# Mutating a minibinder against SepF

The target was cell division protein SepF from Frankiaceae.

Target sequence: MSDDASPDEEALVFEVADYGDAHHAITAYRENGVVIVDYRAADEATQRRVADICTGASLARGFSPFRLATGVYFLTTGRFPTRTERQKFRD

Starting binder sequence: QRRRYRRMTRREARRFRRLMRSVVRRLRREMAERGEEADAETVLRAQLNDAVQDFLDKNDGDFDPEDMRRMQRIIRELIQ

Backbone model:
């Protein structure tokens, strides 16, 4: 049974406060092809590291993150974030 | 649940291509003024993603996956 992309696709959201959390988010990205990384709770230094990790992971696959909000990245292998995903973090 | 993907019209596709081309041209000019080199494509892709989100928001853009892939191909072609 493949990982079905349902018609109401929602990327999993990982709240990342430290490097270990980032590892889990990137693992999910590799497995599912999409993930949302919310690192707003991390301190500033950790936020920079997480943003770089996410950018690097996406670049290695030929893509770049979408910035859904300050401190919230959408990592993808092709599809754009849905309206629901874009609105979830909008102010 | 009445929500359905809709097809991008030919006019919308042309507008998208023009918009992305103008963004690419502007960003490349700005990077050239800074003397930049490595990672230019990464920065360009990130800024284009912002422009794509703006386009989708302004056009009520819940386009079907095929049209979304077409948009991605357009961007890839422009970055080359």
């Amino acid at each position: 049974m493949s990982d079905d992309a349902s018609p109401d696709e929602e990327a999993l959201v990982f709240e990342v406060a430290d490097y270990g959390d980032a590892h889990h988010a990137i693992t999910a990205y590799r497995e599912n092809g999409v993930v949302i990384v919310d690192y707003r709770a991390a301190d500033e230094a950790t936020q920079r590291r997480v943003a770089d990790i996410c950018t690097g992971a996406s670049l290695a696959r030929g893509f770049s993150p979408f910035r859904l909000a300050t401190g919230v990245y959408f990592l993808t292998t092709g599809r754009f974030p849905t309206r629901t995903e874009r609105q979830k973090f909008r102010d | 649940q009445r929500r359905r993907y809709r097809r991008m019209t030919r006019r919308e596709a042309r507008r998208f291509r023009r918009l992305m081309r103008s963004v690419v041209r502007r960003l490349r000019r700005e990077m050239a003024e800074r003397g930049e080199e490595a990672d230019a494509e990464t920065v360009l892709r990130a800024q284009l993603n912002d422009a794509v989100q703006d386009f989708l928001d302004k056009n009520d853009g819940d386009f079907d996956p095929e049209d979304m892939r077409r948009m991605q191909r357009i961007i890839r072609e422009l970055i080359q």

All structures and binding effects described here were computed, and would need confirmation by experiment.

## Design 1: p.Ile79Met

Binder Ile79, near the end of helix 3, had no steady contact with the target. With methionine there, predicted affinity increased, and this design became the template for further mutation. Met79 made no steady contact either, so the contacts did not explain the gain.

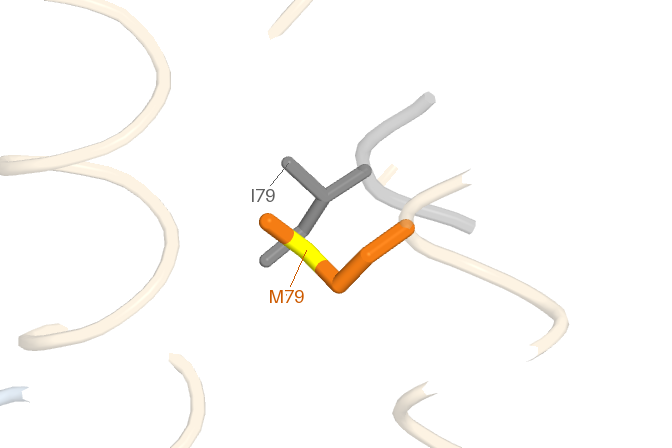
Binder p.Ile79Met, with the old side chain gray and the new one orange; target residues, blue in these close-ups, are too distant to appear here. The close-ups each come from a single predicted structure, whose polar contacts are dashed; some don't hold up in repeat predictions, and the text doesn't count them.

## Design 2: p.Asn49Asp, p.Gln53Asn

In binder helix 2, Asn49 hydrogen-bonded to the backbone of target Ser64 and Pro65 and packed against Phe66. Gln53 hydrogen-bonded to the backbone of target Arg67 and lay against Phe66 and Arg86.

The design scored far below the template and had no reliable docked position. Aspartate cannot donate a hydrogen bond as asparagine does, and asparagine has less reach than glutamine, so either mutation could have loosened the hold on the target backbone.

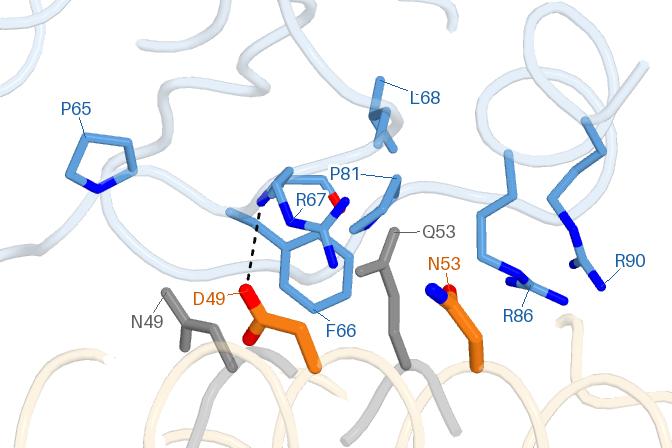
Binder p.Asn49Asp and p.Gln53Asn with target Pro65, Phe66, Arg67 and Arg86.

## Design 3: p.Gln53Asn, p.Pro65Leu

The shortening of binder Gln53 was now paired with a mutation in helix 3, where Pro65 rested against target Pro7. Predicted binding was far weaker, and the complex could not be modelled with confidence. Asn53 was common to this design and the last, which cast suspicion on it, although it was never tried alone.

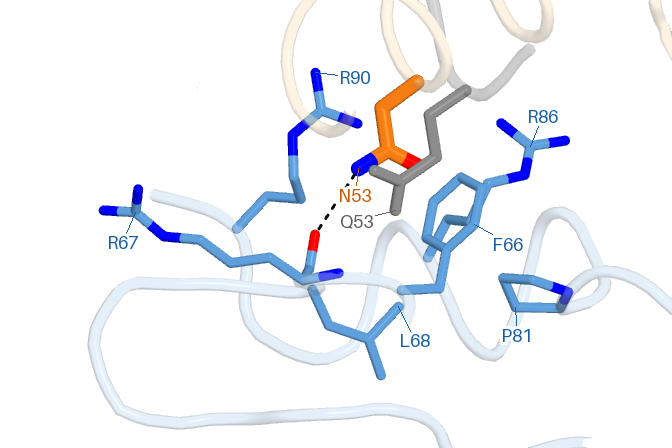
Binder p.Gln53Asn with target Phe66, Arg67, Pro81 and Arg86.

## Design 4: p.Asp50Asn, p.Leu56Met, p.Asp57Phe, p.Gln72Asn

Binder Asp50 formed a salt bridge with target Arg67, and Asp57 with Arg86 and Arg90. Binder Leu56 packed against target Phe80 and Arg86, while Gln72 in helix 3 touched Phe80 and hydrogen-bonded to the Gly78 backbone.

The mutations were predicted to diminish binding greatly, leaving no dependable pose. Removing two negative charges that faced arginines was a plausible cause, though the four effects could not be separated.

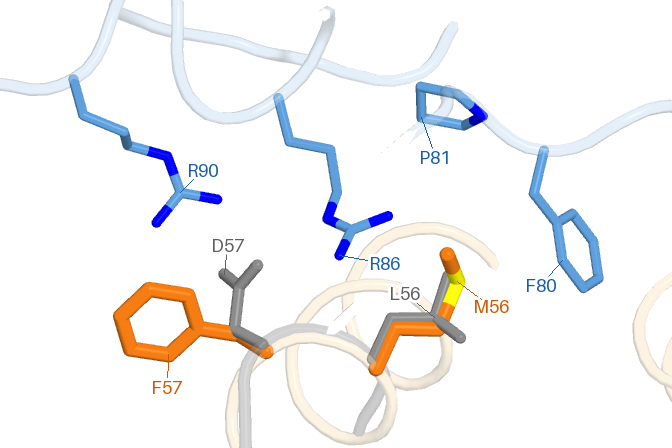
Binder p.Leu56Met and p.Asp57Phe, laid onto the template's pose, with target Phe80, Pro81, Arg86 and Arg90.

## Design 5: p.Gln53Leu, p.Met68Asp

Binder Gln53 linked to the backbone of target Arg67 and touched Phe66 and Arg86. Met68, in helix 3, packed against target Phe80. This design was predicted to bind much more tightly and became the template.

The binder shifted on the target. Leu53 gave up the hydrogen bond but packed against target Phe66, Pro81 and Arg86. Asp68 touched target Arg79 and Phe80 and hydrogen-bonded to the Phe80 backbone. Elsewhere, binder Gly61 gained a backbone hydrogen bond to target Arg86, binder Asp62 reached Thr82, and binder Gln72 reached Phe63. Leucine probably suited its largely nonpolar surroundings, while aspartate could accept a backbone hydrogen bond, but neither was tested alone.

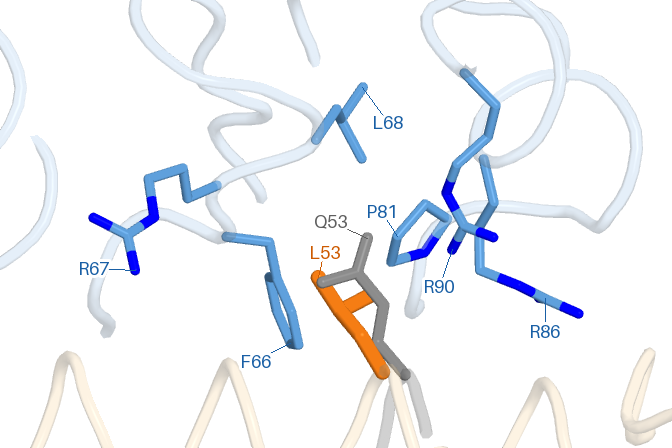
Binder p.Gln53Leu with target Phe66, Arg67, Pro81 and Arg86.

## Design 6: p.Arg4Tyr, p.Asn49Leu, p.Val52Trp, p.Gln72His

Binder Arg4, in a loop, only grazed target Glu9. Asn49 held the backbone of target Ser64 and Pro65, Val52 in helix 2 packed against Phe66 and Phe80, and Gln72 contacted Phe63, Gly78 and Phe80.

Predicted affinity fell steeply, and no trustworthy pose emerged. Leucine could not reproduce the side-chain hydrogen bonds of Asn49, and tryptophan may have been too bulky at position 52.

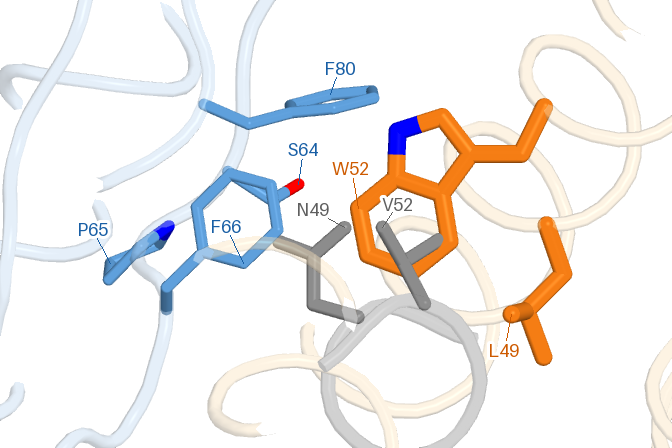
Binder p.Asn49Leu and p.Val52Trp, laid onto the template's pose, with target Ser64, Pro65, Phe66 and Phe80.

## Design 7: p.Asp62Lys

Binder Asp62 lay in the loop between helices 2 and 3. It formed salt bridges with target Arg83 and Arg86, hydrogen-bonded to the Arg83 backbone, and packed against Thr82 and Arg83.

This single mutation scored far below the template. Lys62 lost all those contacts and merely brushed target Asp8. A long, positive side chain was presumably repelled by the arginines that had attracted aspartate.

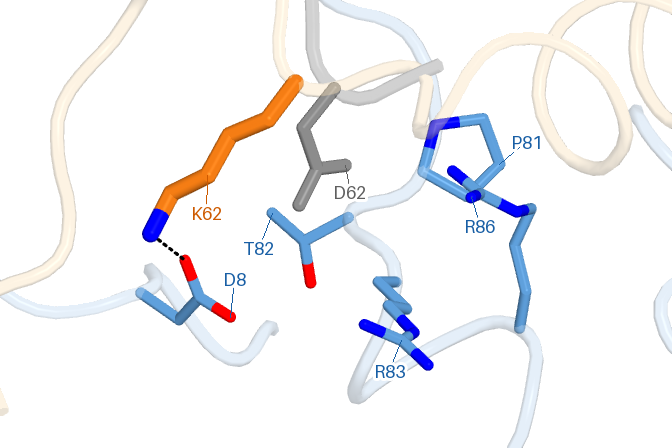
Binder p.Asp62Lys with target Asp8, Thr82, Arg83 and Arg86.

## Design 8: p.Thr42Ile, p.Asp60Glu

Binder Thr42, in helix 2, lightly touched target Thr55 and Leu59, and the loop residue Asp60 formed a salt bridge with target Arg83. Predicted affinity was essentially unchanged, and the template stayed.

Ile42 packed against target Leu59, but Glu60 hardly reached Arg83, and binder Gly61 lost its hydrogen bond to Arg86. A hydrophobic gain may have offset the polar losses, or neither may have mattered much.

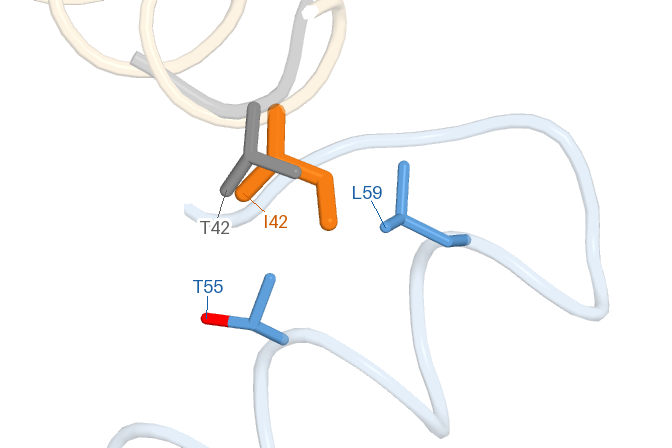
Binder p.Thr42Ile with target Thr55 and Leu59.

## Design 9: p.Leu56Met, p.Gly61Asn, p.Asp62Glu, p.Arg76Met

Binder Leu56 packed against target Phe80 and Arg86, the Gly61 backbone bonded to Arg86, and Asp62 paired with Arg83 and Arg86. Arg76, in helix 3, skimmed target Phe63. The design was far inferior by the score.

Met56 kept leucine's partners, and Met76 had no steady contact. Asn61 lost the hydrogen bond, while Glu62 retained only packing against target Arg83. Disruption of the loop's polar contacts seemed the likeliest explanation.

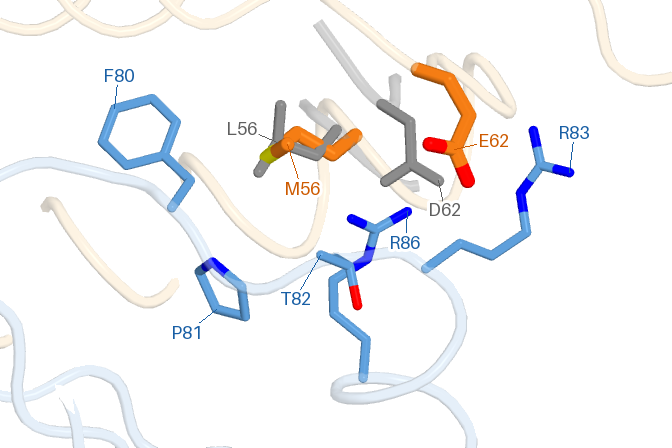
Binder p.Asp62Glu and p.Leu56Met with target Phe80, Thr82, Arg83 and Arg86.

## Design 10: p.Val52Trp, p.Asp68Trp

Binder Val52 touched target Phe66 and Phe80, while Asp68 touched Arg79 and Phe80 and bonded to the Phe80 backbone. The two tryptophans were predicted to diminish binding sharply.

Trp52 kept valine's partners, and Trp68 spread over target Phe66, Gly78, Arg79 and Phe80 without the hydrogen bond. The binder moved: its Met71 left target Phe80, and its Asp62 lost Thr82 and the Arg83 backbone. The large rings probably displaced their neighbors.

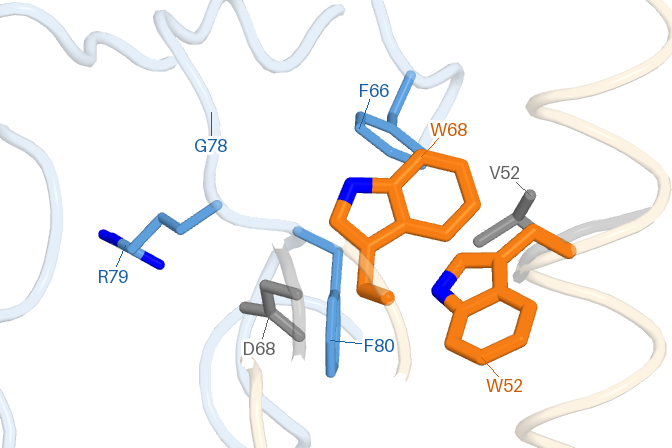
Binder p.Val52Trp and p.Asp68Trp with target Phe66, Gly78, Arg79 and Phe80.

## Design 11: p.Val52Met

Here only binder Val52, against target Phe66 and Phe80, was replaced. The design was predicted to bind more weakly.

Met52 touched both rings, but binder Asp62, Asp68 and Gln72 lost their packing against target Thr82, Arg79 and Phe63, respectively. This suggested that a long side chain at position 52 disturbed the surrounding fit, even when it was hydrophobic.

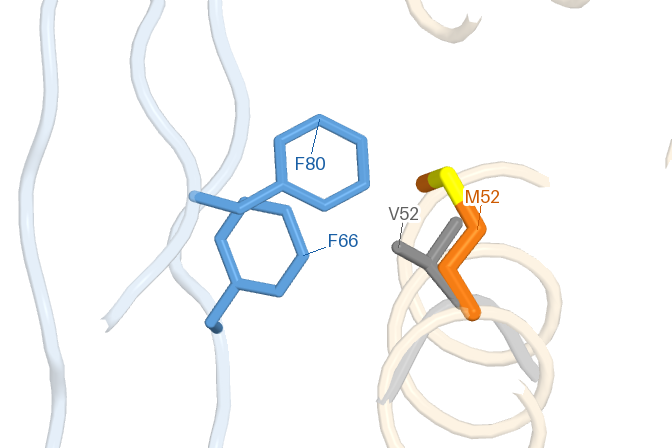
Binder p.Val52Met with target Phe66 and Phe80.

## Design 12: p.Leu19Lys, p.Asp62Glu

Binder Leu19, in helix 1, had no steady target contact, whereas Asp62 engaged target Thr82, Arg83 and Arg86. Predicted affinity decreased.

Lys19 stayed clear of the target. Glu62 kept its packing and salt bridge with target Arg83 but lost Thr82, Arg86 and the backbone hydrogen bond, although binder Asp60 gained a backbone hydrogen bond to Arg83. Position 62 apparently needed aspartate's short reach as well as its charge, though Lys19 may also have contributed.

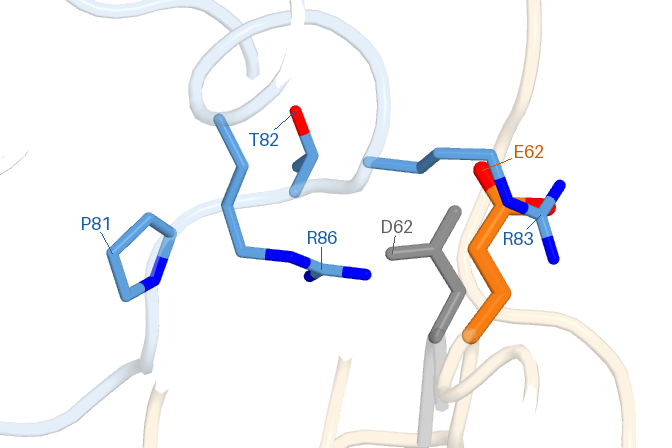
Binder p.Asp62Glu with target Thr82, Arg83 and Arg86.

## Design 13: p.Leu27Thr, p.Asn59Ala, p.Asp60Glu, p.Gln72His

Binder Leu27 in helix 1 and Asn59 in the loop lacked steady target contacts. Asp60 paired with target Arg83, and Gln72 packed against Phe63 and Phe80 while bonding to the Gly78 backbone. The design scored above the template and replaced it.

His72 preserved glutamine's contacts, and its ring may have suited the two phenylalanines. Thr27, Ala59 and Glu60 made no steady contact. Binder Gly61 lost its bond to target Arg86, and Asp62 its packing against Arg83. The contacts thus gave no clear reason for the gain, but the salt bridge from position 60 proved dispensable.

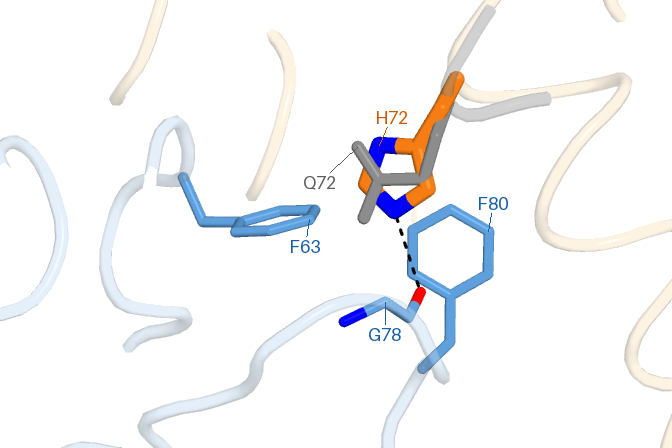
Binder p.Gln72His with target Phe63, Gly78 and Phe80.

## Design 14: p.Arg3Ser, p.Leu53Phe, p.Gly61Ala, p.Asp68Gln

Binder Arg3 and Gly61, both in loops, grazed target Thr84 and Arg83, respectively. Leu53 packed against target Phe66, Pro81 and Arg86, and Asp68 held Phe80. The combination was inferior by the score.

Ser3 hydrogen-bonded to target Asp8, Ala61 still grazed Arg83, Phe53 added Leu68, and Gln68 kept the Phe80 hydrogen bond and added Arg79. However, the pose changed. Despite other new contacts, binder Arg45 left target Ser64, and Asn49 traded its bonds to Ser64 and Pro65 for the Arg67 backbone. The larger Phe53 may have pushed helix 2 out of place.

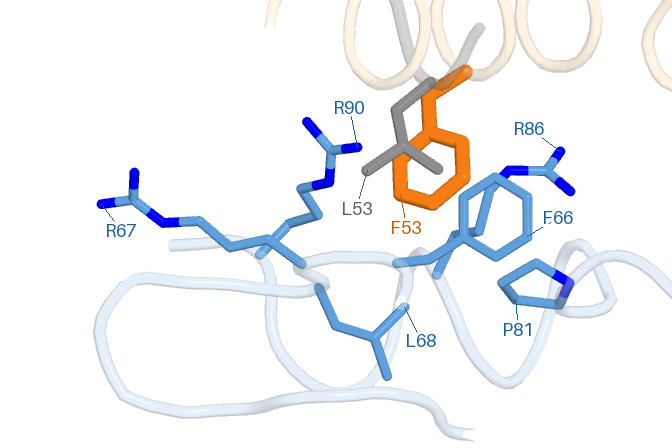
Binder p.Leu53Phe with target Phe66, Leu68, Pro81 and Arg86.

## Design 15: p.Arg15Ala, p.Thr42Ile, p.Val52Ile, p.Glu77Asp

Binder Arg15 (helix 1), Thr42 and Glu77 (helix 3) had no steady target contact in this template, while Val52 lay against target Phe66 and Phe80. The mutations were predicted to boost binding, and all were carried forward.

Ile42 packed against target Leu59, Ile52 kept both phenylalanines, and Ala15 and Asp77 made no steady contact. Isoleucine, branched like valine, may have filled position 52 more snugly than valine without the disturbance seen with methionine. No single mutation could be credited, and Ile42 had brought no net gain when paired with Glu60 earlier.

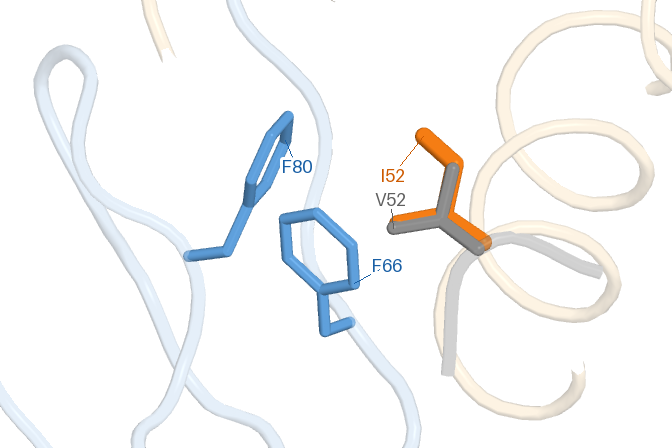
Binder p.Val52Ile with target Phe66 and Phe80.

## Design 16: p.Leu53His, p.Leu56Ile, p.Asp57Ala, p.His72Phe

Binder Leu53 packed against target Phe66, Pro81 and Arg86. Leu56 touched target Phe80 and made a backbone hydrogen bond to Arg86, Asp57 paired with Arg86 and Arg90, and His72 contacted Phe63, Gly78 and Phe80.

The design was predicted to bind far more weakly, and its placement became uncertain. Ala57 could form no salt bridge, Phe72 lacked a side-chain donor for the target Gly78 backbone, and His53 brought polarity to a largely nonpolar site. Any of these could have contributed.

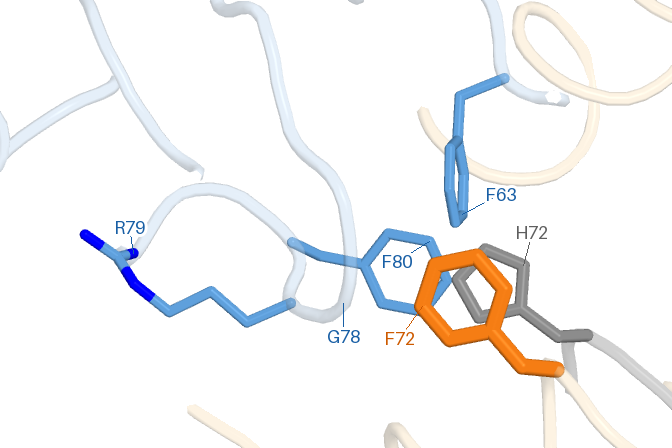
Binder p.His72Phe with target Phe63, Gly78, Arg79 and Phe80.

## The final binder and the target's preferences

Design 15 was the best overall, combining its mutations with those of designs 1, 5 and 13. It scored far above the starting binder, and its interface was predicted with confidence.

Final binder sequence: QRRRYRRMTRREARAFRRLMRSVVRRTRREMAERGEEADAEIVLRAQLNDAILDFLDKAEGDFDPEDDRRMHRIIRDLMQ

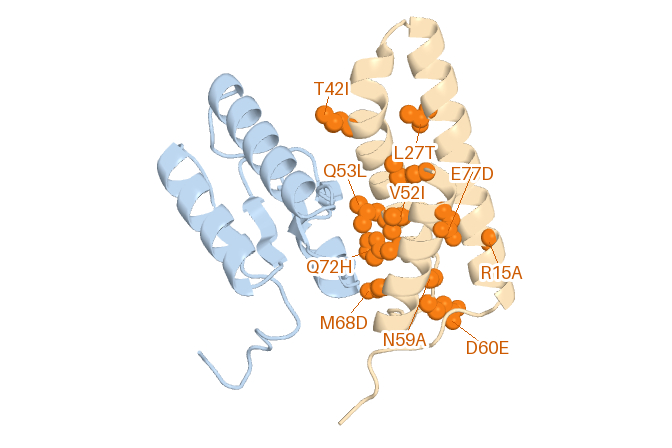
The final complex, with the target pale blue, the binder pale orange, and side chains that differ from the start as orange spheres.

The predictions favored moderately sized hydrophobic side chains over target Phe66, Phe80 and Pro81, supplied by binder Ile52, Leu53, Leu56 and Met71. At the edge, binder Ile42 covered target Leu59 and Arg45 rested on Ser64.

Around this core, they favored side chains able to hydrogen-bond to the target backbone: binder Asn49 to Ser64 and Pro65, Asp68 to Phe80, and His72 to Gly78. They also favored aspartates facing the target's arginines, with binder Asp50 at Arg67, Asp57 at Arg86 and Arg90, and Asp62 at Arg86 and the Arg83 backbone.

The clearest things to avoid, each predicted from a single mutation, were lysine at binder position 62 and methionine at 52. Designs with several mutations also argued, less directly, against glutamate at 62, tryptophan at 52 or 68, asparagine, histidine or phenylalanine at 53, and replacing Asn49, Asp50 or Asp57.